User: What chemical problem does this site on a betaproteobacterial acyl-CoA thioesterase pose for a nanobody?

The target sequence is: MSTPKLKHIYELMITFGDCDPAGIVFYPNFYRFIDRTFHDWLRVWGSHDALASRVDGLALGLIDSGAQFHHVVRDGDKLRIELYTTDWRNKTFKLEYRAFIEETLCLTAFEVRGLFQLFNGQVKAAEISALKKLIDP

The starting nanobody is: EVKLVESGGGLVQPGGSLRLSCAASGSNPFLVLMGWYRQTPGKQRDLVADIFDYGKTRYGDSVKGRFTISRDNTKNTVYLQMNSLKPEDTAVYYCYGYSSSGRKYWGQGTQVTVSS

Backbone model:
């Protein structure tokens, strides 16, 4: 069990179109926001695809994800999303996300991702030690 | 615990330059992200610039092209080179940073005044 390491912070303004008729963010949009956070981090290496190619991968694919909602988020709020890496295993690693309005925690979320490669015409999970050396040195 | 100490503020004419520095000290003073916010009286703090330990930078829209942020990870120090200064850049500049655990730290602030 490893301690989460902060790797990236992404900020966005919540708009009317992100919200449901009750005036709060429609919950699936939080998954879009954490996905944007992940890909914004990967711009360091050009893109998701560029990073994956450096380690002979097709994708840093999503295996599992979940979220807990702690505080409503509304049109006009400035959301700060913190991305942490943790639990580096042989073929997977975990991303943890914490989303805030100022100092109020609004959402916690996680993703478990693997490195997927083409082997004999089939997509299979690969060992991630080379990936780890690039993105968590 | 990390302590942030700013230096380099002062009075400068429009079009002039200043260089701000902020050093982190304490037990385990390494910060994943270091940078500056600024605040004018009666307004909220706005991002000026920050820089991650791996080199990615972010700039506020009003300072892009004029300010340059850099850091020396061996000295745990971040630098802000401010060129082509305008009266609108007048503010208290606060150093800030995030540890790898996500704890946020703020400096006491340094005044930058741009006036003719």

Reply: The surface is mostly strands, mixing exposed backbone and hydrophobic side chains with closely spaced positive and negative charges. A binder must cover the greasy parts while finding partners for the polar groups it buries. Every structure and binding effect here is computed, not measured. Numbering runs sequentially along each chain, not by an antibody scheme.

User: In the nanobody's CDR3, Tyr98 rests on target Leu6 and Ile9 and hydrogen bonds to target Arg80, while Ser100 pairs backbones with Leu6. Is predicted binding worse or better with p.Tyr98Gln+p.Ser100Gly?

Reply: Better, and this mutant becomes the baseline. Gln98 keeps Leu6 and hydrogen bonds to both Arg80 and target Glu82, while Gly100 preserves the backbone pairing. Binder Phe52 gains target Leu6 and Lys7, though binder Tyr54 and Lys56 each lose a polar contact. An amide both donates and accepts hydrogen bonds, which may suit the charged pair, but neither mutation is isolated.

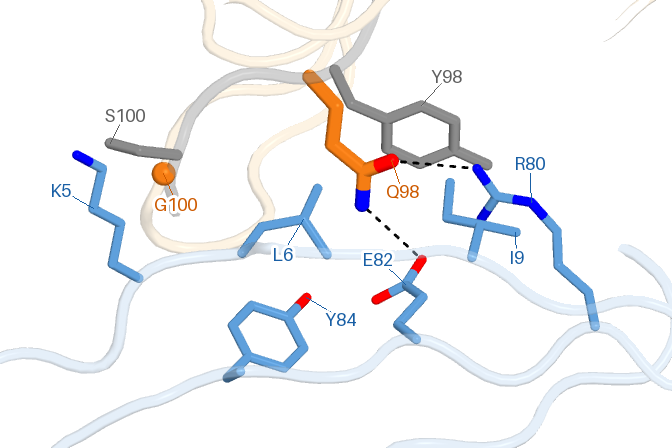
The p.Tyr98Gln+p.Ser100Gly site near target Leu6, Arg80 and Glu82, with old side chains gray, new ones orange and target residues blue. The close-ups each come from a single predicted structure, whose polar contacts are dashed; some don't hold up in repeat predictions, and the text doesn't count them.

User: Binder Leu33 in CDR1 grazes target Ile9 and Arg80, and Tyr96 in CDR3 hydrogen bonds to Arg80. Should p.Leu33Phe+p.Tyr96Phe weaken or strengthen binding?

Reply: It is predicted to weaken it. Phe33 settles on Ile9, and Phe96 loses the hydrogen bond. Binder Arg58 leaves Ile9, and binder Lys104 loses its salt bridge to target Glu103. The new ring at 33 may displace its neighbors.

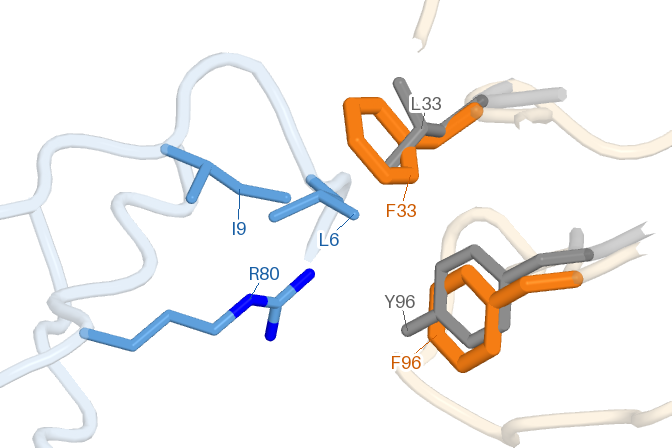
The p.Leu33Phe+p.Tyr96Phe site with target Leu6, Ile9 and Arg80.

User: At that same lightly touching Leu33, does p.Leu33Trp improve complementarity?

Reply: No, predicted binding worsens greatly. Trp33 lies against target Ile9 and some polar contacts appear elsewhere, but binder Val32 and Phe52 both lose target Leu6. The bulky ring probably pushes the binder off that patch.

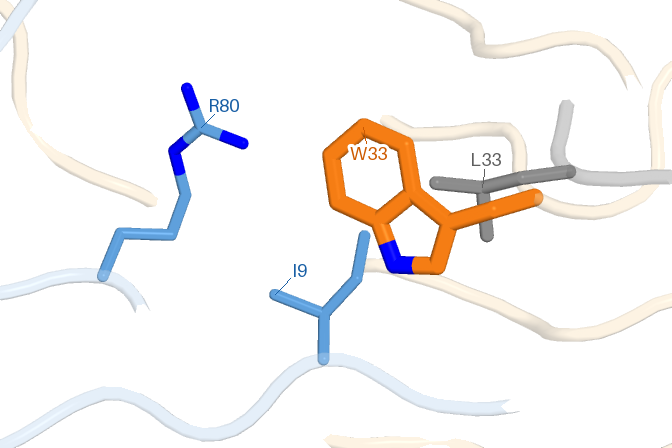
The p.Leu33Trp site with target Ile9 and Arg80.

User: Binder Gln98 contacts target Leu6, Arg80 and Glu82, and Gly102 in CDR3 skims target Tyr84 and Arg98. What affinity change is expected for p.Gln98Phe+p.Gly102Met?

Reply: A large decrease, with no reliable binding pose. Phenylalanine cannot replace the amide's hydrogen bonds, and methionine may crowd the loop. Either could be responsible.

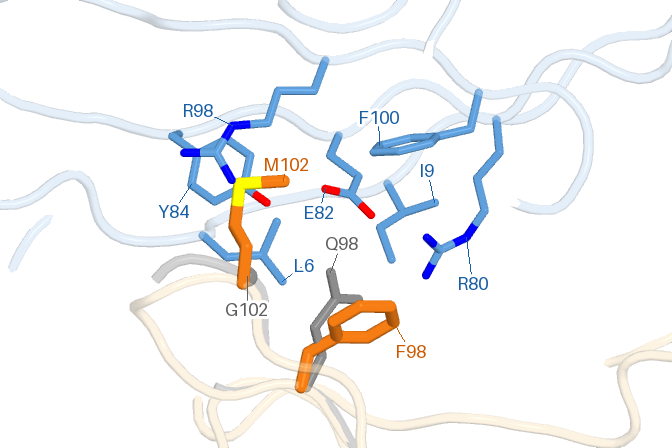
The p.Gln98Phe+p.Gly102Met mutant laid onto the baseline pose, near target Arg80, Glu82, Tyr84 and Arg98.

User: Arg58 in CDR2 lies on target Ile9 and forms a salt bridge with Glu11, close to the like charge of Arg80. Compared with the baseline, has p.Arg58Lys improved binding?

Reply: No, predicted binding has declined. Lys58 keeps the salt bridge but loses Ile9. Charge alone seems insufficient, and arginine's broad, flat end probably supplies useful packing.

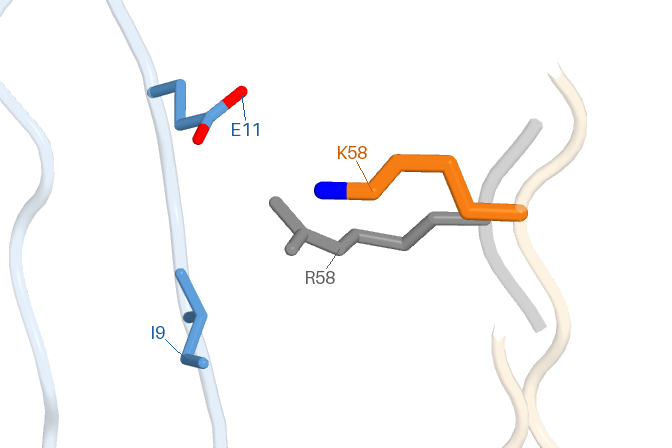
The p.Arg58Lys site with target Ile9 and Glu11.

User: Tyr54 in CDR2 hydrogen bonds to the backbone of target Lys7 and leans on Val44 in a target helix. Does p.Tyr54Asp outperform the baseline?

Reply: No, it is predicted to underperform badly, and no dependable pose emerges. Aspartate is probably too short for those contacts, and it brings negative charge toward target Asp40.

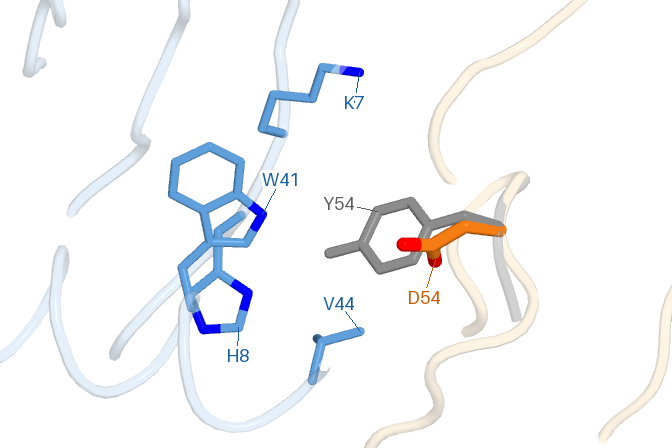
The p.Tyr54Asp mutant laid onto the baseline pose, with target Lys7, His8, Trp41 and Val44.

User: Binder Leu33 and Gly102 only brush the target, at Ile9 and Arg80 and at Tyr84 and Arg98 respectively. Is binding worse or better with p.Leu33Met+p.Gly102Ser?

Reply: Much worse in the prediction, which finds no convincing pose. The contacts do not explain why such modest changes cost so much.

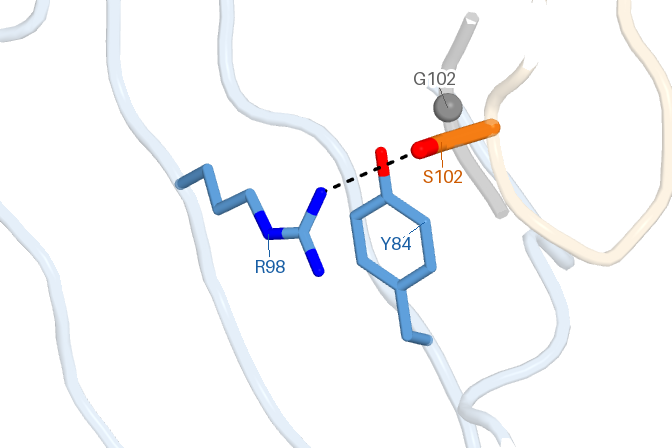
The p.Gly102Ser site with target Tyr84 and Arg98.

User: Ser101 in CDR3 makes a backbone hydrogen bond to target Arg98, which the neighboring Gly102 just reaches. Does p.Ser101Arg+p.Gly102Glu weaken or strengthen binding?

Reply: It sharply weakens modelled binding. Binder Glu102 packs against target Tyr84 and forms a salt bridge with Arg98, while Arg101 merely grazes target Thr3 and Pro4. However, binder Gln98 loses both hydrogen bonds, and framework Gln44 loses its bond to the target's Glu102. The loop seems to shift, sacrificing more than it gains.

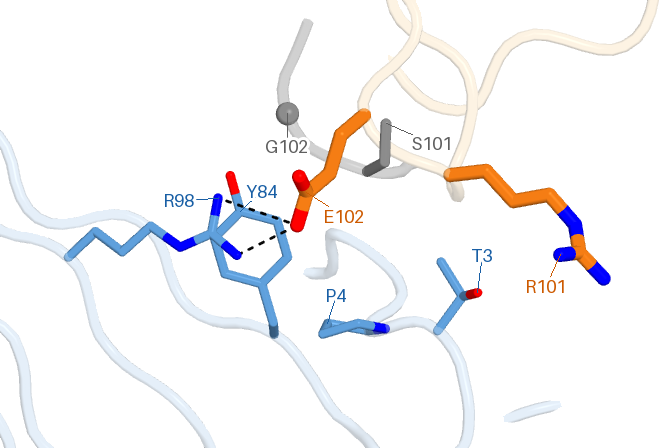
The p.Ser101Arg+p.Gly102Glu site with target Thr3, Pro4, Tyr84 and Arg98.

User: Phe52 in CDR2 covers target Leu6, Lys7, His8 and Ile9, while Gly102 sits lightly by target Tyr84 and Arg98. Does p.Phe52Ile+p.Gly102Ser improve the fit?

Reply: No, computed binding worsens severely, leaving no trustworthy pose. Isoleucine probably cannot cover the strand as a flat ring does, but Ser102 also appears in another poorly performing mutant, so the cause is unresolved.

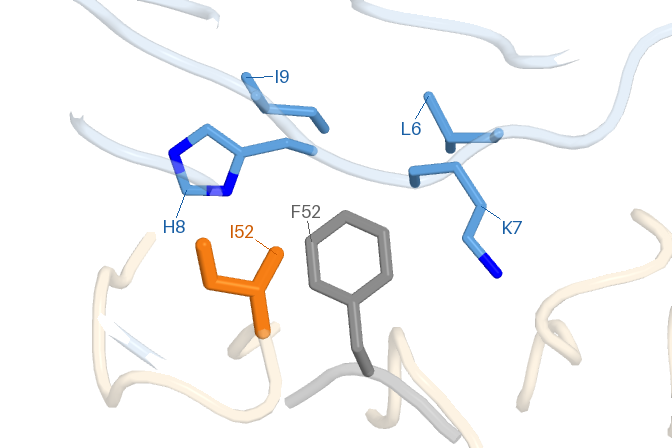
The p.Phe52Ile site with target Leu6, Lys7, His8 and Ile9.

User: Returning to binder Ser101 and Gly102, both beside target Arg98, what affinity change is expected for p.Ser101Gly+p.Gly102Leu?

Reply: A steep decrease, and the binder cannot be placed with confidence. Moving the glycine may disturb the loop's turn. Every mutant so far that replaces Gly102 fares poorly, though each carries a second mutation.

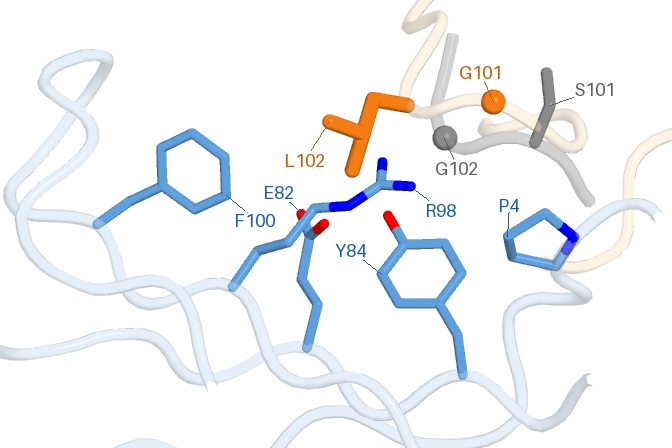
The p.Ser101Gly+p.Gly102Leu mutant laid onto the baseline pose, near target Pro4, Tyr84 and Arg98.

User: Binder Gly100 pairs backbones with target Leu6. Relative to the baseline, has p.Gly100Leu improved binding?

Reply: No, predicted binding has fallen a long way, without a credible pose. A branched, hydrophobic side chain may sit badly at this strand edge, beside target Lys5.

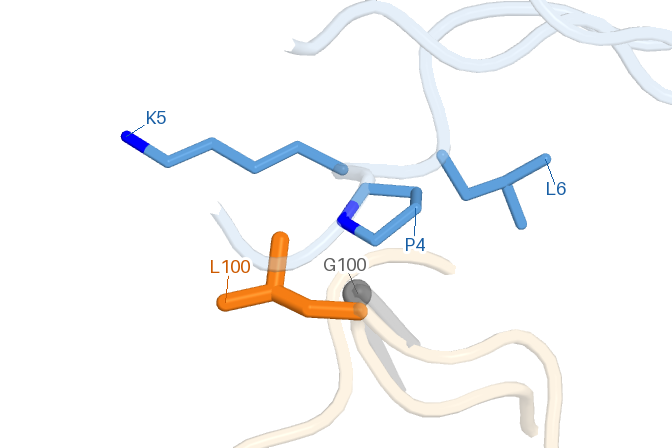
The p.Gly100Leu site with target Pro4, Lys5 and Leu6.

User: Binder Tyr96 hydrogen bonds to target Arg80. Does p.Tyr96Phe alone outperform the baseline?

Reply: Yes, it is predicted to outperform, and it becomes the baseline. Phe96 hardly touches Arg80, but binder Leu33 now packs against target Ile9. Removing the hydroxyl may let that hydrophobic patch close up. This also points to Phe33 as the liability in the earlier pairing.

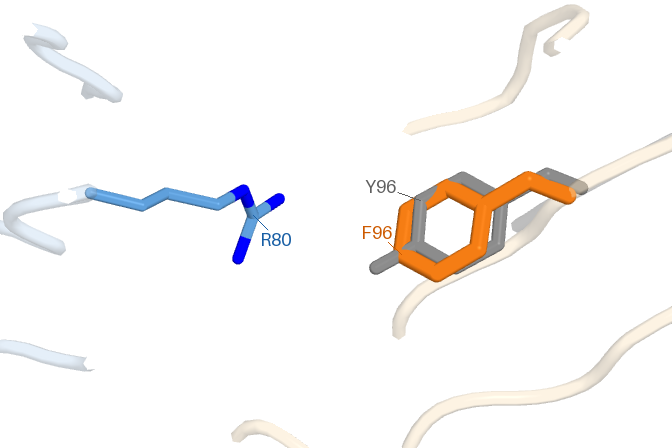
The p.Tyr96Phe site with target Arg80.

User: Back at Gly100 and its backbone bond to target Leu6, is binding worse or better with p.Gly100Glu?

Reply: Neither; the prediction is about the same, and the baseline stays. Glu100 keeps the backbone bond and lies along target Lys5. There is evidently room for a side chain, so leucine's problem is more likely shape or polarity than size.

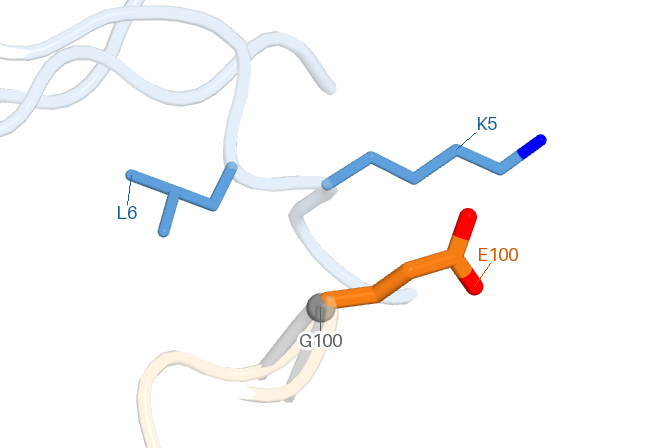
The p.Gly100Glu site with target Lys5 and Leu6.

User: With binder Tyr54 on target Lys7 and Val44, and Gly100 on target Leu6, does p.Tyr54Asp+p.Gly100Glu weaken or strengthen binding?

Reply: It is predicted to weaken it greatly. Glu100 behaves as before, but Asp54 finds no lasting partner. Binder Phe52 loses target Ile9, and binder Arg58 loses target Glu11. Since Glu100 alone is neutral, Asp54 is the likely cause.

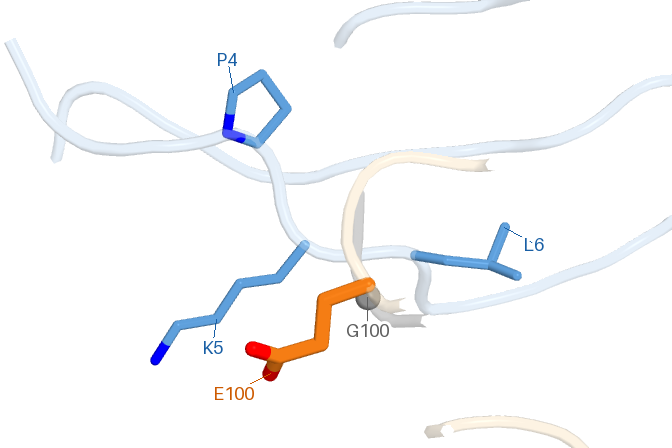
The p.Gly100Glu site with target Pro4, Lys5 and Leu6.

User: Binder Arg58 holds target Ile9 and Glu11, and Gln98 bridges target Arg80 and Glu82. Does p.Arg58Met+p.Gln98Arg improve complementarity?

Reply: No, modelled binding is far worse. Met58 scarcely reaches either partner. Binder Arg98 gains a salt bridge to Glu82 and a hydrogen bond to target Tyr84, but sits near the positive Arg80. Binder Leu33, Gln44 and Ser101 also lose contacts. Both the lost salt bridge at 58 and charge repulsion could contribute.

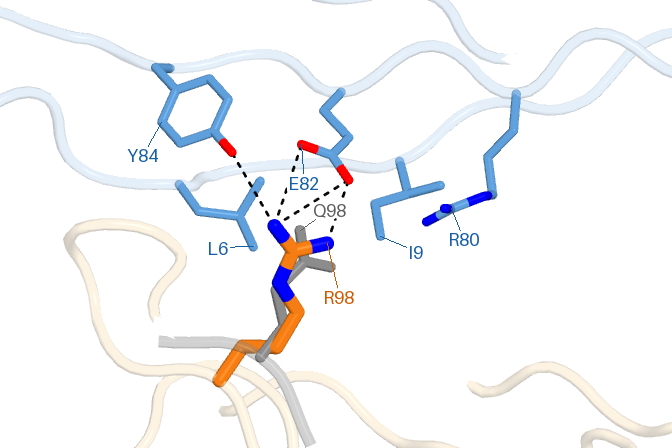
The p.Gln98Arg site with target Leu6, Arg80, Glu82 and Tyr84.

User: Binder Tyr54 still touches the target's Lys7 backbone and Val44. What affinity change is expected for p.Tyr54His?

Reply: None to speak of, so the baseline stays. His54 makes no persistent target contact, which suggests that tyrosine's contacts are dispensable. Aspartate's penalty may therefore owe more to its charge or the missing ring.

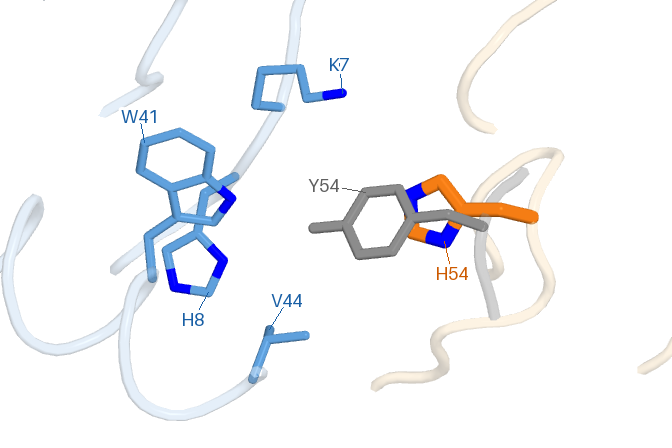
The p.Tyr54His site with target Lys7, His8, Trp41 and Val44.

User: Near Tyr54, with its Lys7 and Val44 contacts, binder Lys56 rests on target His8. Against the baseline, has p.Tyr54Asp+p.Lys56Arg improved binding?

Reply: Yes, predicted binding has improved, and both mutations are kept. Asp54 again has no stable target contact, but Arg56 takes over the Lys7 backbone bond and the Val44 packing, and also hydrogen bonds to His8. Arginine appears to compensate for the aspartate. It is never tested alone, so whether Asp54 helps is unknown.

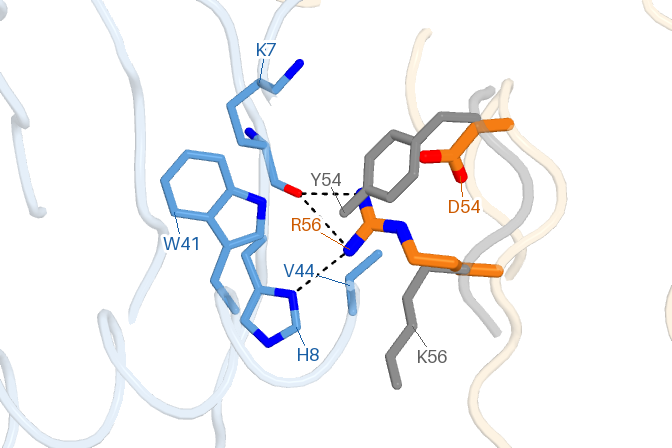
The p.Tyr54Asp+p.Lys56Arg site with target Lys7, His8, Trp41 and Val44.

User: Which design is best overall?

Reply: That last mutant, which carries p.Tyr54Asp+p.Lys56Arg+p.Tyr96Phe+p.Tyr98Gln+p.Ser100Gly. It is predicted to bind far better than the start, with a confidently modelled interface.

Its sequence is: EVKLVESGGGLVQPGGSLRLSCAASGSNPFLVLMGWYRQTPGKQRDLVADIFDDGRTRYGDSVKGRFTISRDNTKNTVYLQMNSLKPEDTAVYYCFGQSGSGRKYWGQGTQVTVSS

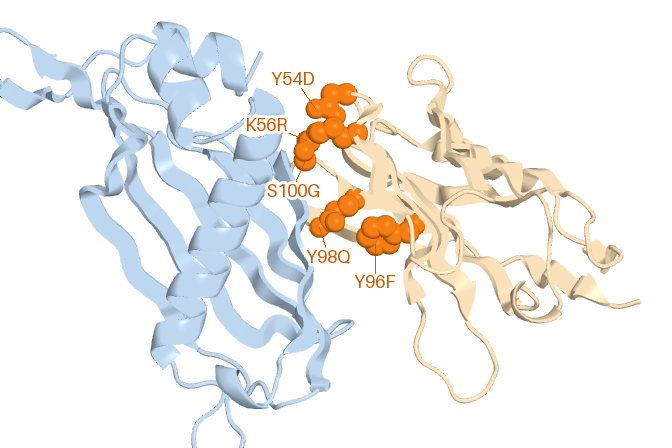
The final complex, with the target pale blue, the binder pale orange and side chains that differ from the start as orange spheres.

User: What does this target want from a binder?

Reply: The predictions favor covering the target strand from Leu6 to Ile9 while satisfying the polar groups around it. On the binder, Phe52 lays a ring across that strand, and position 100 pairs with its backbone, using glycine or glutamate. Arginine suits 56 and 58, where it both packs and makes polar contacts. Glutamine at 98 serves the target's Arg80 and Glu82 together, and phenylalanine is preferred to tyrosine at 96. Binder Gln44, Ser101 and Lys104 add polar contacts with target Glu102, Arg98 and Glu82, respectively.

The predictions disfavor aromatic bulk at binder position 33, lysine at 58, leucine at 100, and Asp54 without Arg56. Replacing Phe52, Gln98, Ser101 or Gly102 also looks risky, though that evidence comes only from paired mutations.